Q: The target is an N-acetyltransferase from Lactobacillales: MTDPLKSTNTIDIDTEQIIIRPAELADAAQLTEIYNYYIQNTTISFRIALTDVSLKEEQITERIGINPFLVADYDGQVIGFAYTSDAGAYEGYNPSKEISIYLDAHIQAKGIGSRLYSALEKEVIDNYPDIYKLVSQVTGTNESSLKFHEKHGFKQYGICKNMGYKFDQWLDVIYLEKDIRPFN

The starting design is a 90-residue minibinder: MLEEIKRKLEEVAKKKVKTTERFIKIFVKLGLKVEKRIPNPRRAIEQVINSLEEYIEIEKERGAPQEDIEVLEELKELLEMLYEYYKENE

Folding the sequences together gives this model.
């Protein structure tokens, strides 16, 4: 999900000043900038068409009350975000949620991905008692995201070889899962 | 009373507007979902109201048509009634 860029242009910030809070519509422009960087420059997102602010506003709005959407806020600057999505189209999928986490590629904030994930998981556990499982999909070349997921207790349950295509290359998708409640 | 609020929400979704139809339908859908499998309906409604207030301010700054703003304000009033319903029934 997250893929920290190798860049000499990153900015170090004081991580104690970072707060994690629900996303607001006013965040949409900054979320768009963060996400569009990954669309244009990486295989982390299989999206090809850029998003715009209105699409991010809709994404935030659609999730209110049903799919938590959190941002990491450094003194008014959004430096990362994380949210859940429905794992499938039908009600039988409702016990599972997919997670997504994105960090601003130009900001060095050690541990912020873990703080975002932990806050998202806690929100689900505390406020969504019907959710039993988190799932994630990771591009096969994204080793940092795979290690991140392993660190947080996710386990691989599958791989779909050559599932995606971007930048003239075929891409594998690795499927990860984590149970967050005992099954009754 | 809950049924009357829900009926009025459905009517708002059908109102003719110029630029905000999709968001109106999203907010109506959220209001109608508040009673289903949402573990804290009052918390969810409050979140929806806060987001709608923010959306209204953004749309005013963007110069949205007056009829759009009027429908959004009506929607906010209905969600506030829904909030009060769940406040009294907690």
């Amino acid at each position: 999900m997250t893929d920290p860029l190798k860049s000499t242009n990153t900015i170090d910030i004081d991580t104690e000043q970072i707060i994690i809070r629900p996303a607001e519509l006013a965040d949409a422009a900054q979320l768009t900038e963060i996400y569009n960087y990954y669309i244009q420059n990486t295989t982390i997102s299989f999206r090809i068409a850029l998003t715009d602010v209105s699409l991010k506003e809709e994404q935030i709005t659609e999730r209110i009350g049903i799919n938590p959407f959190l941002v990491a806020d450094y003194d008014g600057q959004v430096i990362g975000f994380a949210y859940t999505s429905d794992a499938g189209a039908y009600e039988g999928y409702n016990p599972s949620k997919e997670i997504s986490i994105y960090l601003d590629a130009h900001i060095q904030a050690k541990g912020i991905g873990s703080r975002l994930y932990s806050a998202l998981e806690k929100e689900v556990i505390d406020n969504y008692p019907d959710i039993y499982k988190l799932v994630s999909q990771v591009t096969g070349t994204n080793e940092s995201s795979l290690k991140f997921h392993e660190k947080h207790g996710f386990k691989q349950y599958g791989i779909c070889k050559n599932m995606g295509y971007k930048f003239d290359q075929w891409l594998d998708v690795i499927y990860l899962e984590k149970d967050i409640r005992p099954f009754n | 009373m809950l049924e009357e609020i829900k009926r009025k929400l459905e009517e708002v979704a059908k109102k003719k507007v110029k630029t905000t139809e999709r968001f109106i339908k999203i907010f109506v859908k959220l209001g109608l979902k508040v009673e289903k499998r949402i573990p804290n309906p009052r918390r969810a409604i409050e979140q929806v109201i806060n987001s709608l207030e923010e959306y209204i301010e953004i749309e005013k700054e963007r110069g949205a048509p007056q009829e759009d703003i009027e429908v959004l304000e009506e929607l906010k009033e209905l969600l506030e009634m829904l909030y009060e319903y769940y406040k009294e029934n907690e």

Where do they meet?

A: The binder's second helix lies against the target's Glu57, Glu58, Thr61 and Glu62. Its third helix covers target Leu25 and Ile64, and the loop between the two reaches target Pro129. These structures and all the binding outcomes are predicted, not measured.

Q: What does leucine in place of the binder's Ile38 do?

A: Predicted binding is about the same. This loop residue goes from grazing target Gly65 and Ile66 to grazing Asn127 and Tyr128, while binder Lys33 settles against target Ile66. The starting design remains the current lead.

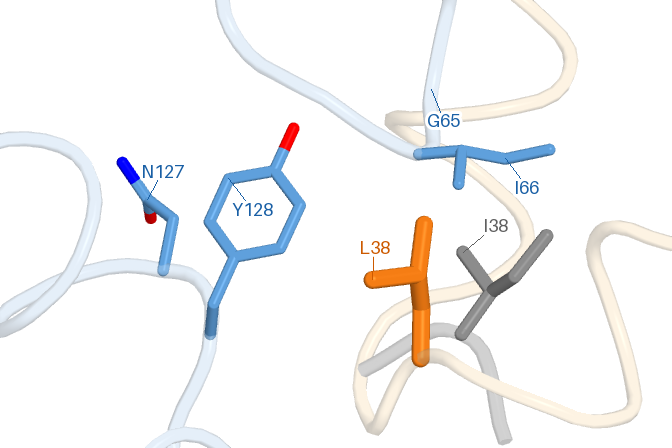
Leucine (orange) in place of binder Ile38 (gray), with target Gly65, Ile66, Asn127 and Tyr128 in blue. These views use one predicted model apiece and draw its polar contacts as dashes; the text counts only contacts that most of the models share.

Q: And glycine in place of Arg37?

A: It makes no real difference to predicted binding and is not kept. The arginine, at the end of the second helix, only brushes target Asn94, so there is probably little to lose. Glycine makes no lasting contact.

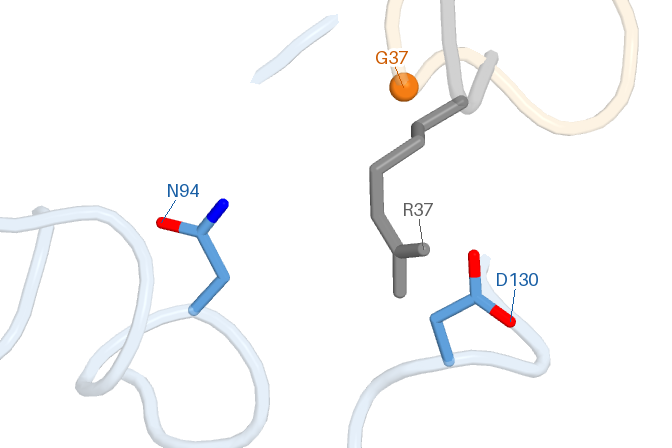
Glycine in place of binder Arg37, with target Asn94 and Asp130.

Q: What about leucine in place of Ala44, with isoleucine in place of Arg62?

A: This mutant is predicted to impair binding. In the current lead's third helix, Ala44 skims target Gly65 and Arg62 forms a salt bridge with target Glu57. The mutant cannot be placed reliably on the target; crowding, the lost charge pair or both could be responsible.

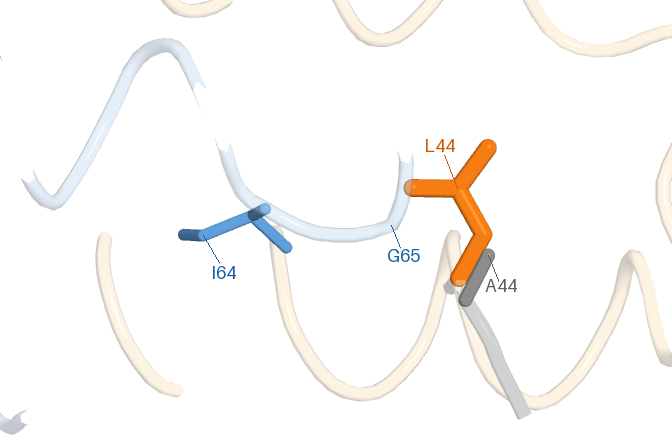
Leucine in place of binder Ala44, with target Ile64 and Gly65.

Q: Tyrosine in place of Arg43?

A: The edit is predicted to impair binding. Arg43, in the third helix, pairs with target Glu123. Neutral tyrosine cannot form that salt bridge, which may be why no clear binding arrangement emerges.

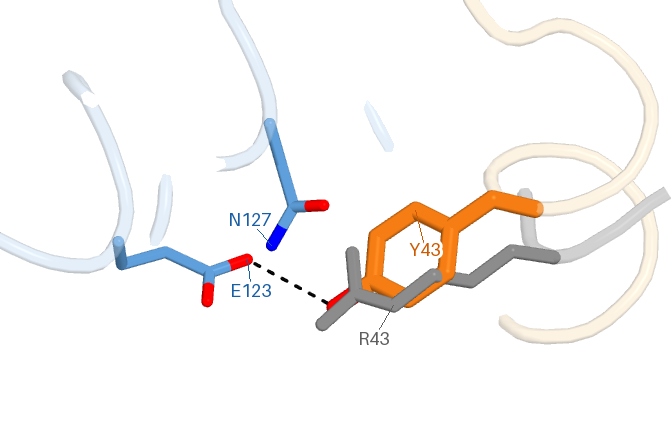
Tyrosine in place of binder Arg43, with target Glu123 and Asn127.

Q: How about proline in place of Ala44 and isoleucine in place of Glu54?

A: Together they are predicted to impair binding, leaving the binder's position uncertain. Binder Glu54, though close to the like-charged target Glu24, hydrogen-bonds to the backbone of target Leu25 and Ala26. An isoleucine side chain cannot do that, and proline may distort the third helix, but the effects cannot be separated.

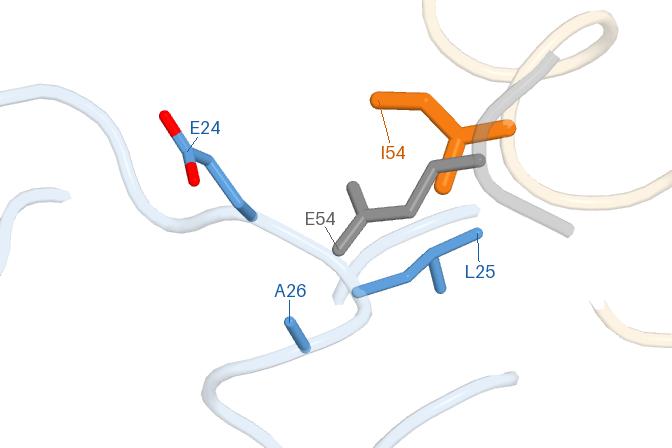
Isoleucine in place of binder Glu54, with target Glu24, Leu25 and Ala26.

Q: What does tyrosine in place of Phe27 do?

A: It is predicted to improve binding greatly, and this mutant becomes the current lead. Either ring rests on target Thr61 from the second helix, and binder Arg37 now meets target Gly65. Tyrosine's hydroxyl may suit the polar surroundings, but the contacts do not explain so large a gain.

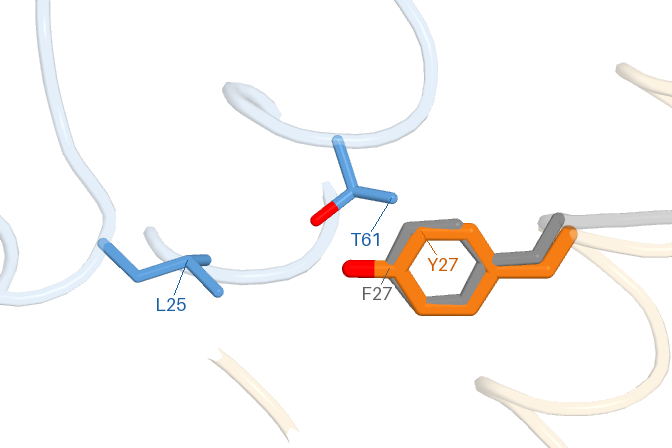
Tyrosine in place of binder Phe27, with target Leu25 and Thr61.

Q: And asparagine in place of that Tyr27?

A: That is predicted to impair binding severely. The ring covering target Thr61 is gone, and no dependable complex forms in the model. Small, polar asparagine probably lacks the packing surface that both phenylalanine and tyrosine offer.

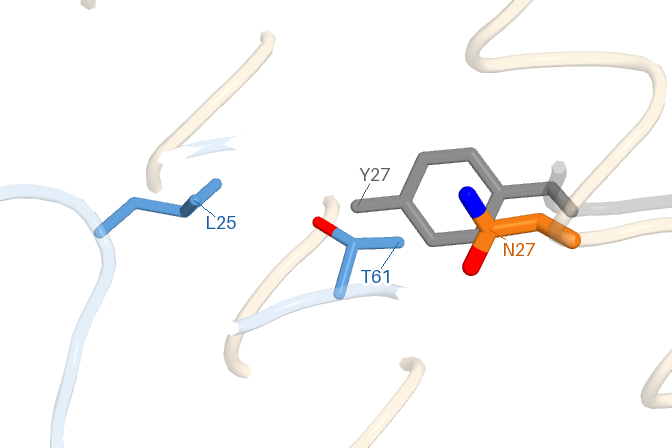
Asparagine in place of binder Tyr27, with target Leu25 and Thr61.

Q: What about glutamate in place of both Leu30 and Ile38?

A: The pair is predicted to impair binding sharply. In the current lead, Leu30 in the second helix presses on target Thr61, and Ile38 lies against target Asn127, Tyr128 and Pro129. The mutant finds no convincing fit. Trading hydrophobic packing for negative charge near an acidic surface is a plausible cause, though neither edit can be singled out.

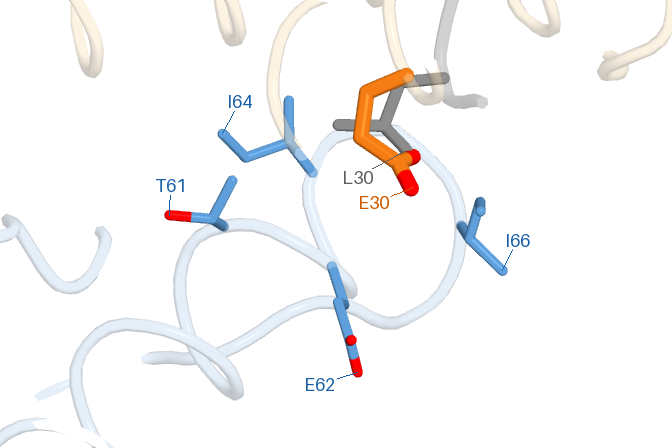
Glutamate in place of binder Leu30, with target Thr61, Glu62, Ile64 and Ile66.

Q: Alanine in place of both Arg22 and Ile58?

A: These edits are predicted to impair binding greatly. Arg22 in the second helix forms a salt bridge with target Glu58, and Ile58 in the third leans on target Leu25. Alanine is uncharged and short, so either loss might explain why the mutant has no settled placement.

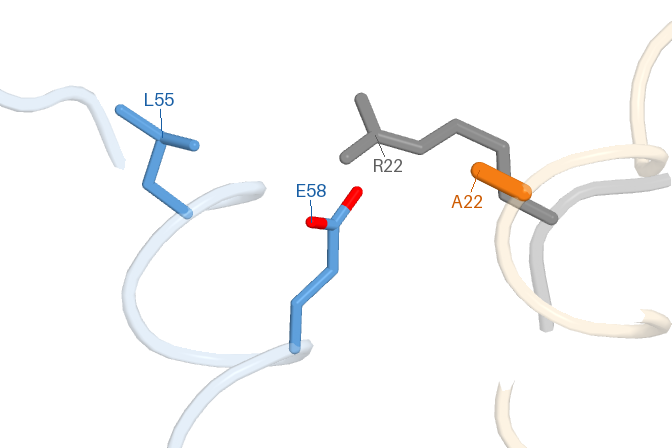
Alanine in place of binder Arg22, with target Leu55 and Glu58.

Q: How does methionine in place of Phe23 fare?

A: It is predicted to improve binding by a wide margin, and joins Tyr27 in the current lead. Phenylalanine at this second-helix position contacts target Glu57 and Glu58; methionine keeps both and also reaches Thr61. Its flexible chain may follow the target helix better than a rigid ring.

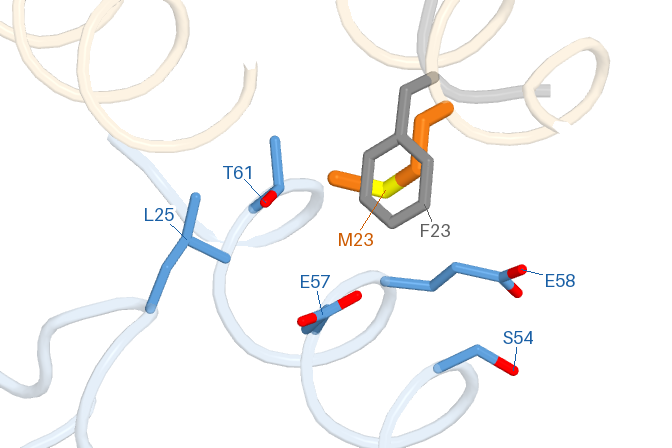
Methionine in place of binder Phe23, with target Leu25, Ser54, Glu57, Glu58 and Thr61.

Q: What about asparagine in place of Ile38, with valine in place of Ile49?

A: This mutant is predicted to improve binding, and both edits are carried forward. Binder Ile38 lies against target Asn127 and Tyr128, with a backbone-to-backbone hydrogen bond to target Gly65. Asn38 also bonds to that backbone, but nestles against Gly65 itself. Nearby, binder Pro39 meets target Pro129, and binder Arg37 gains a salt bridge with target Asp86 while nearing the like-charged Lys97.

Neither residue at binder position 49, in the third helix, holds a target contact. The loop looks the likelier source of the gain, but the valine may contribute.

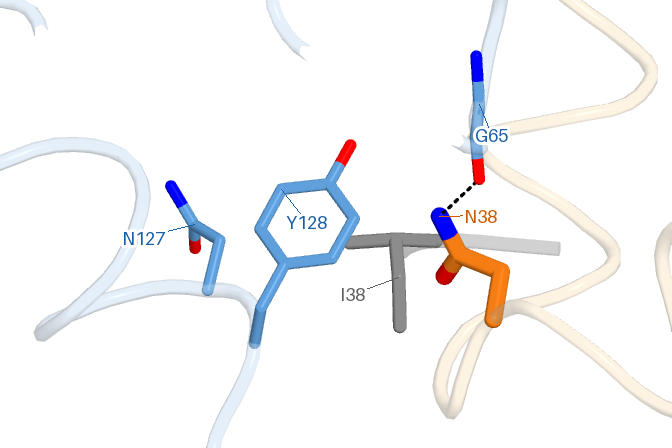
Asparagine in place of binder Ile38, with target Gly65, Asn127 and Tyr128.

Q: And asparagine in place of Arg37?

A: Predicted binding holds steady, so Arg37 stays. Asparagine keeps the contact with target Ile66 but loses both the attraction to target Asp86 and the repulsion from target Lys97, which may roughly cancel.

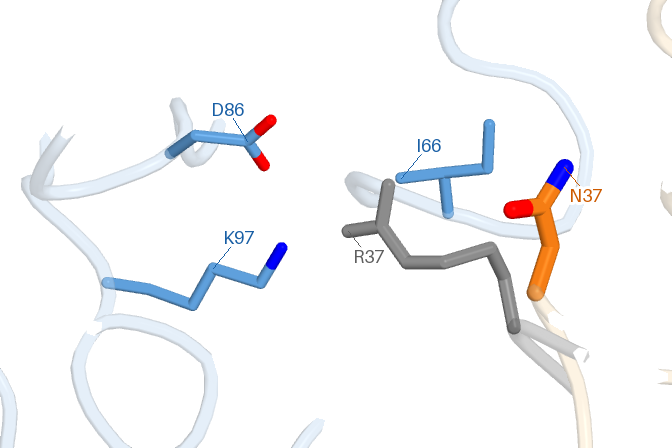
Asparagine in place of binder Arg37, with target Ile66, Asp86 and Lys97.

Q: Alanine in place of Tyr55, with arginine in place of Ile58?

A: The combination is predicted to impair binding heavily. Both original third-helix residues cover target Leu25, and the mutant has no trustworthy bound structure. Removing a ring and adding a charge probably spoils this hydrophobic patch, though each edit's share is unknown.

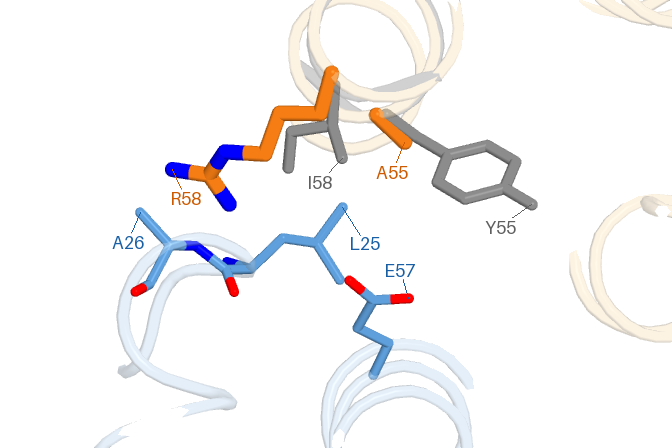
Alanine in place of binder Tyr55 and arginine in place of Ile58, overlaid on the current lead, with target Leu25, Ala26 and Glu57.

Q: What does glutamate in place of Gln47 do?

A: It leaves predicted binding essentially unchanged and is not adopted. Both side chains only skim target Ile64 and Gly65 from the third helix, so the charge probably sits too far out to matter.

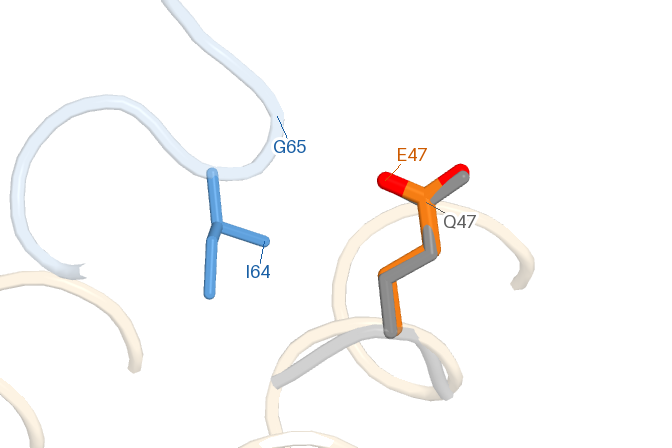
Glutamate in place of binder Gln47, with target Ile64 and Gly65.

Q: And glutamine in place of Glu54?

A: No appreciable change in binding is predicted, and the current lead stands. Glutamine removes the like charge beside target Glu24, but loses the backbone hydrogen bonds to target Leu25 and Ala26 and makes only glancing contact. The relief may offset the loss.

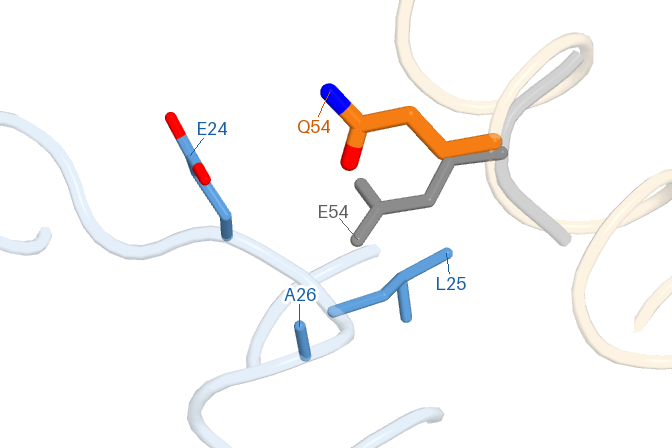
Glutamine in place of binder Glu54, with target Glu24, Leu25 and Ala26.

Q: Which design comes out best overall?

A: The one carrying Met23, Tyr27, Asn38 and Val49, which is predicted to bind far better than the start and has a confidently modelled interface: MLEEIKRKLEEVAKKKVKTTERMIKIYVKLGLKVEKRNPNPRRAIEQVVNSLEEYIEIEKERGAPQEDIEVLEELKELLEMLYEYYKENE

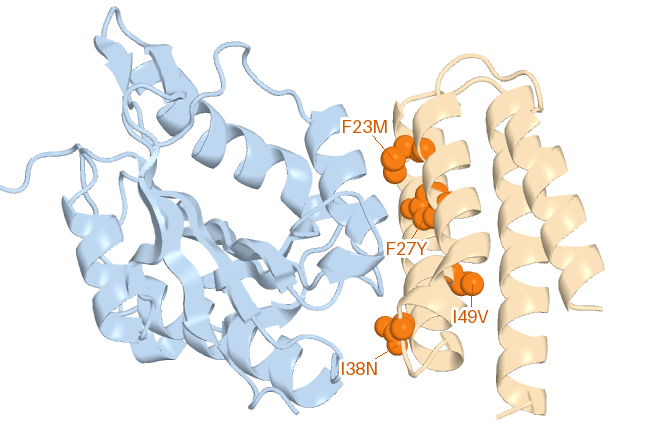
The final complex, with the target pale blue, the binder pale orange and side chains that differ from the start as orange spheres.

Q: What does this target want from a binder?

A: The predictions favor substantial, uncharged side chains around target Thr61, supplied by binder Met23, Ile26, Tyr27 and Leu30. The clearest gains come from flexible methionine at 23 and a hydroxyl-bearing ring at 27. They also favor hydrophobic cover for target Leu25 from binder Tyr55 and Ile58, and positive charges at binder 22 and 62 facing target Glu58 and Glu57, although that evidence comes from paired edits. So does the support for a small polar residue at binder 38 beside target Gly65.

Binder positions 37 and 47 appear tolerant, and 54 accepts glutamine. The predictions argue against losing the ring at 27 or putting tyrosine at 43 and, less specifically, against leucine or proline at 44, stripping the arginines that face the acidic helix, or placing charges in the hydrophobic patches.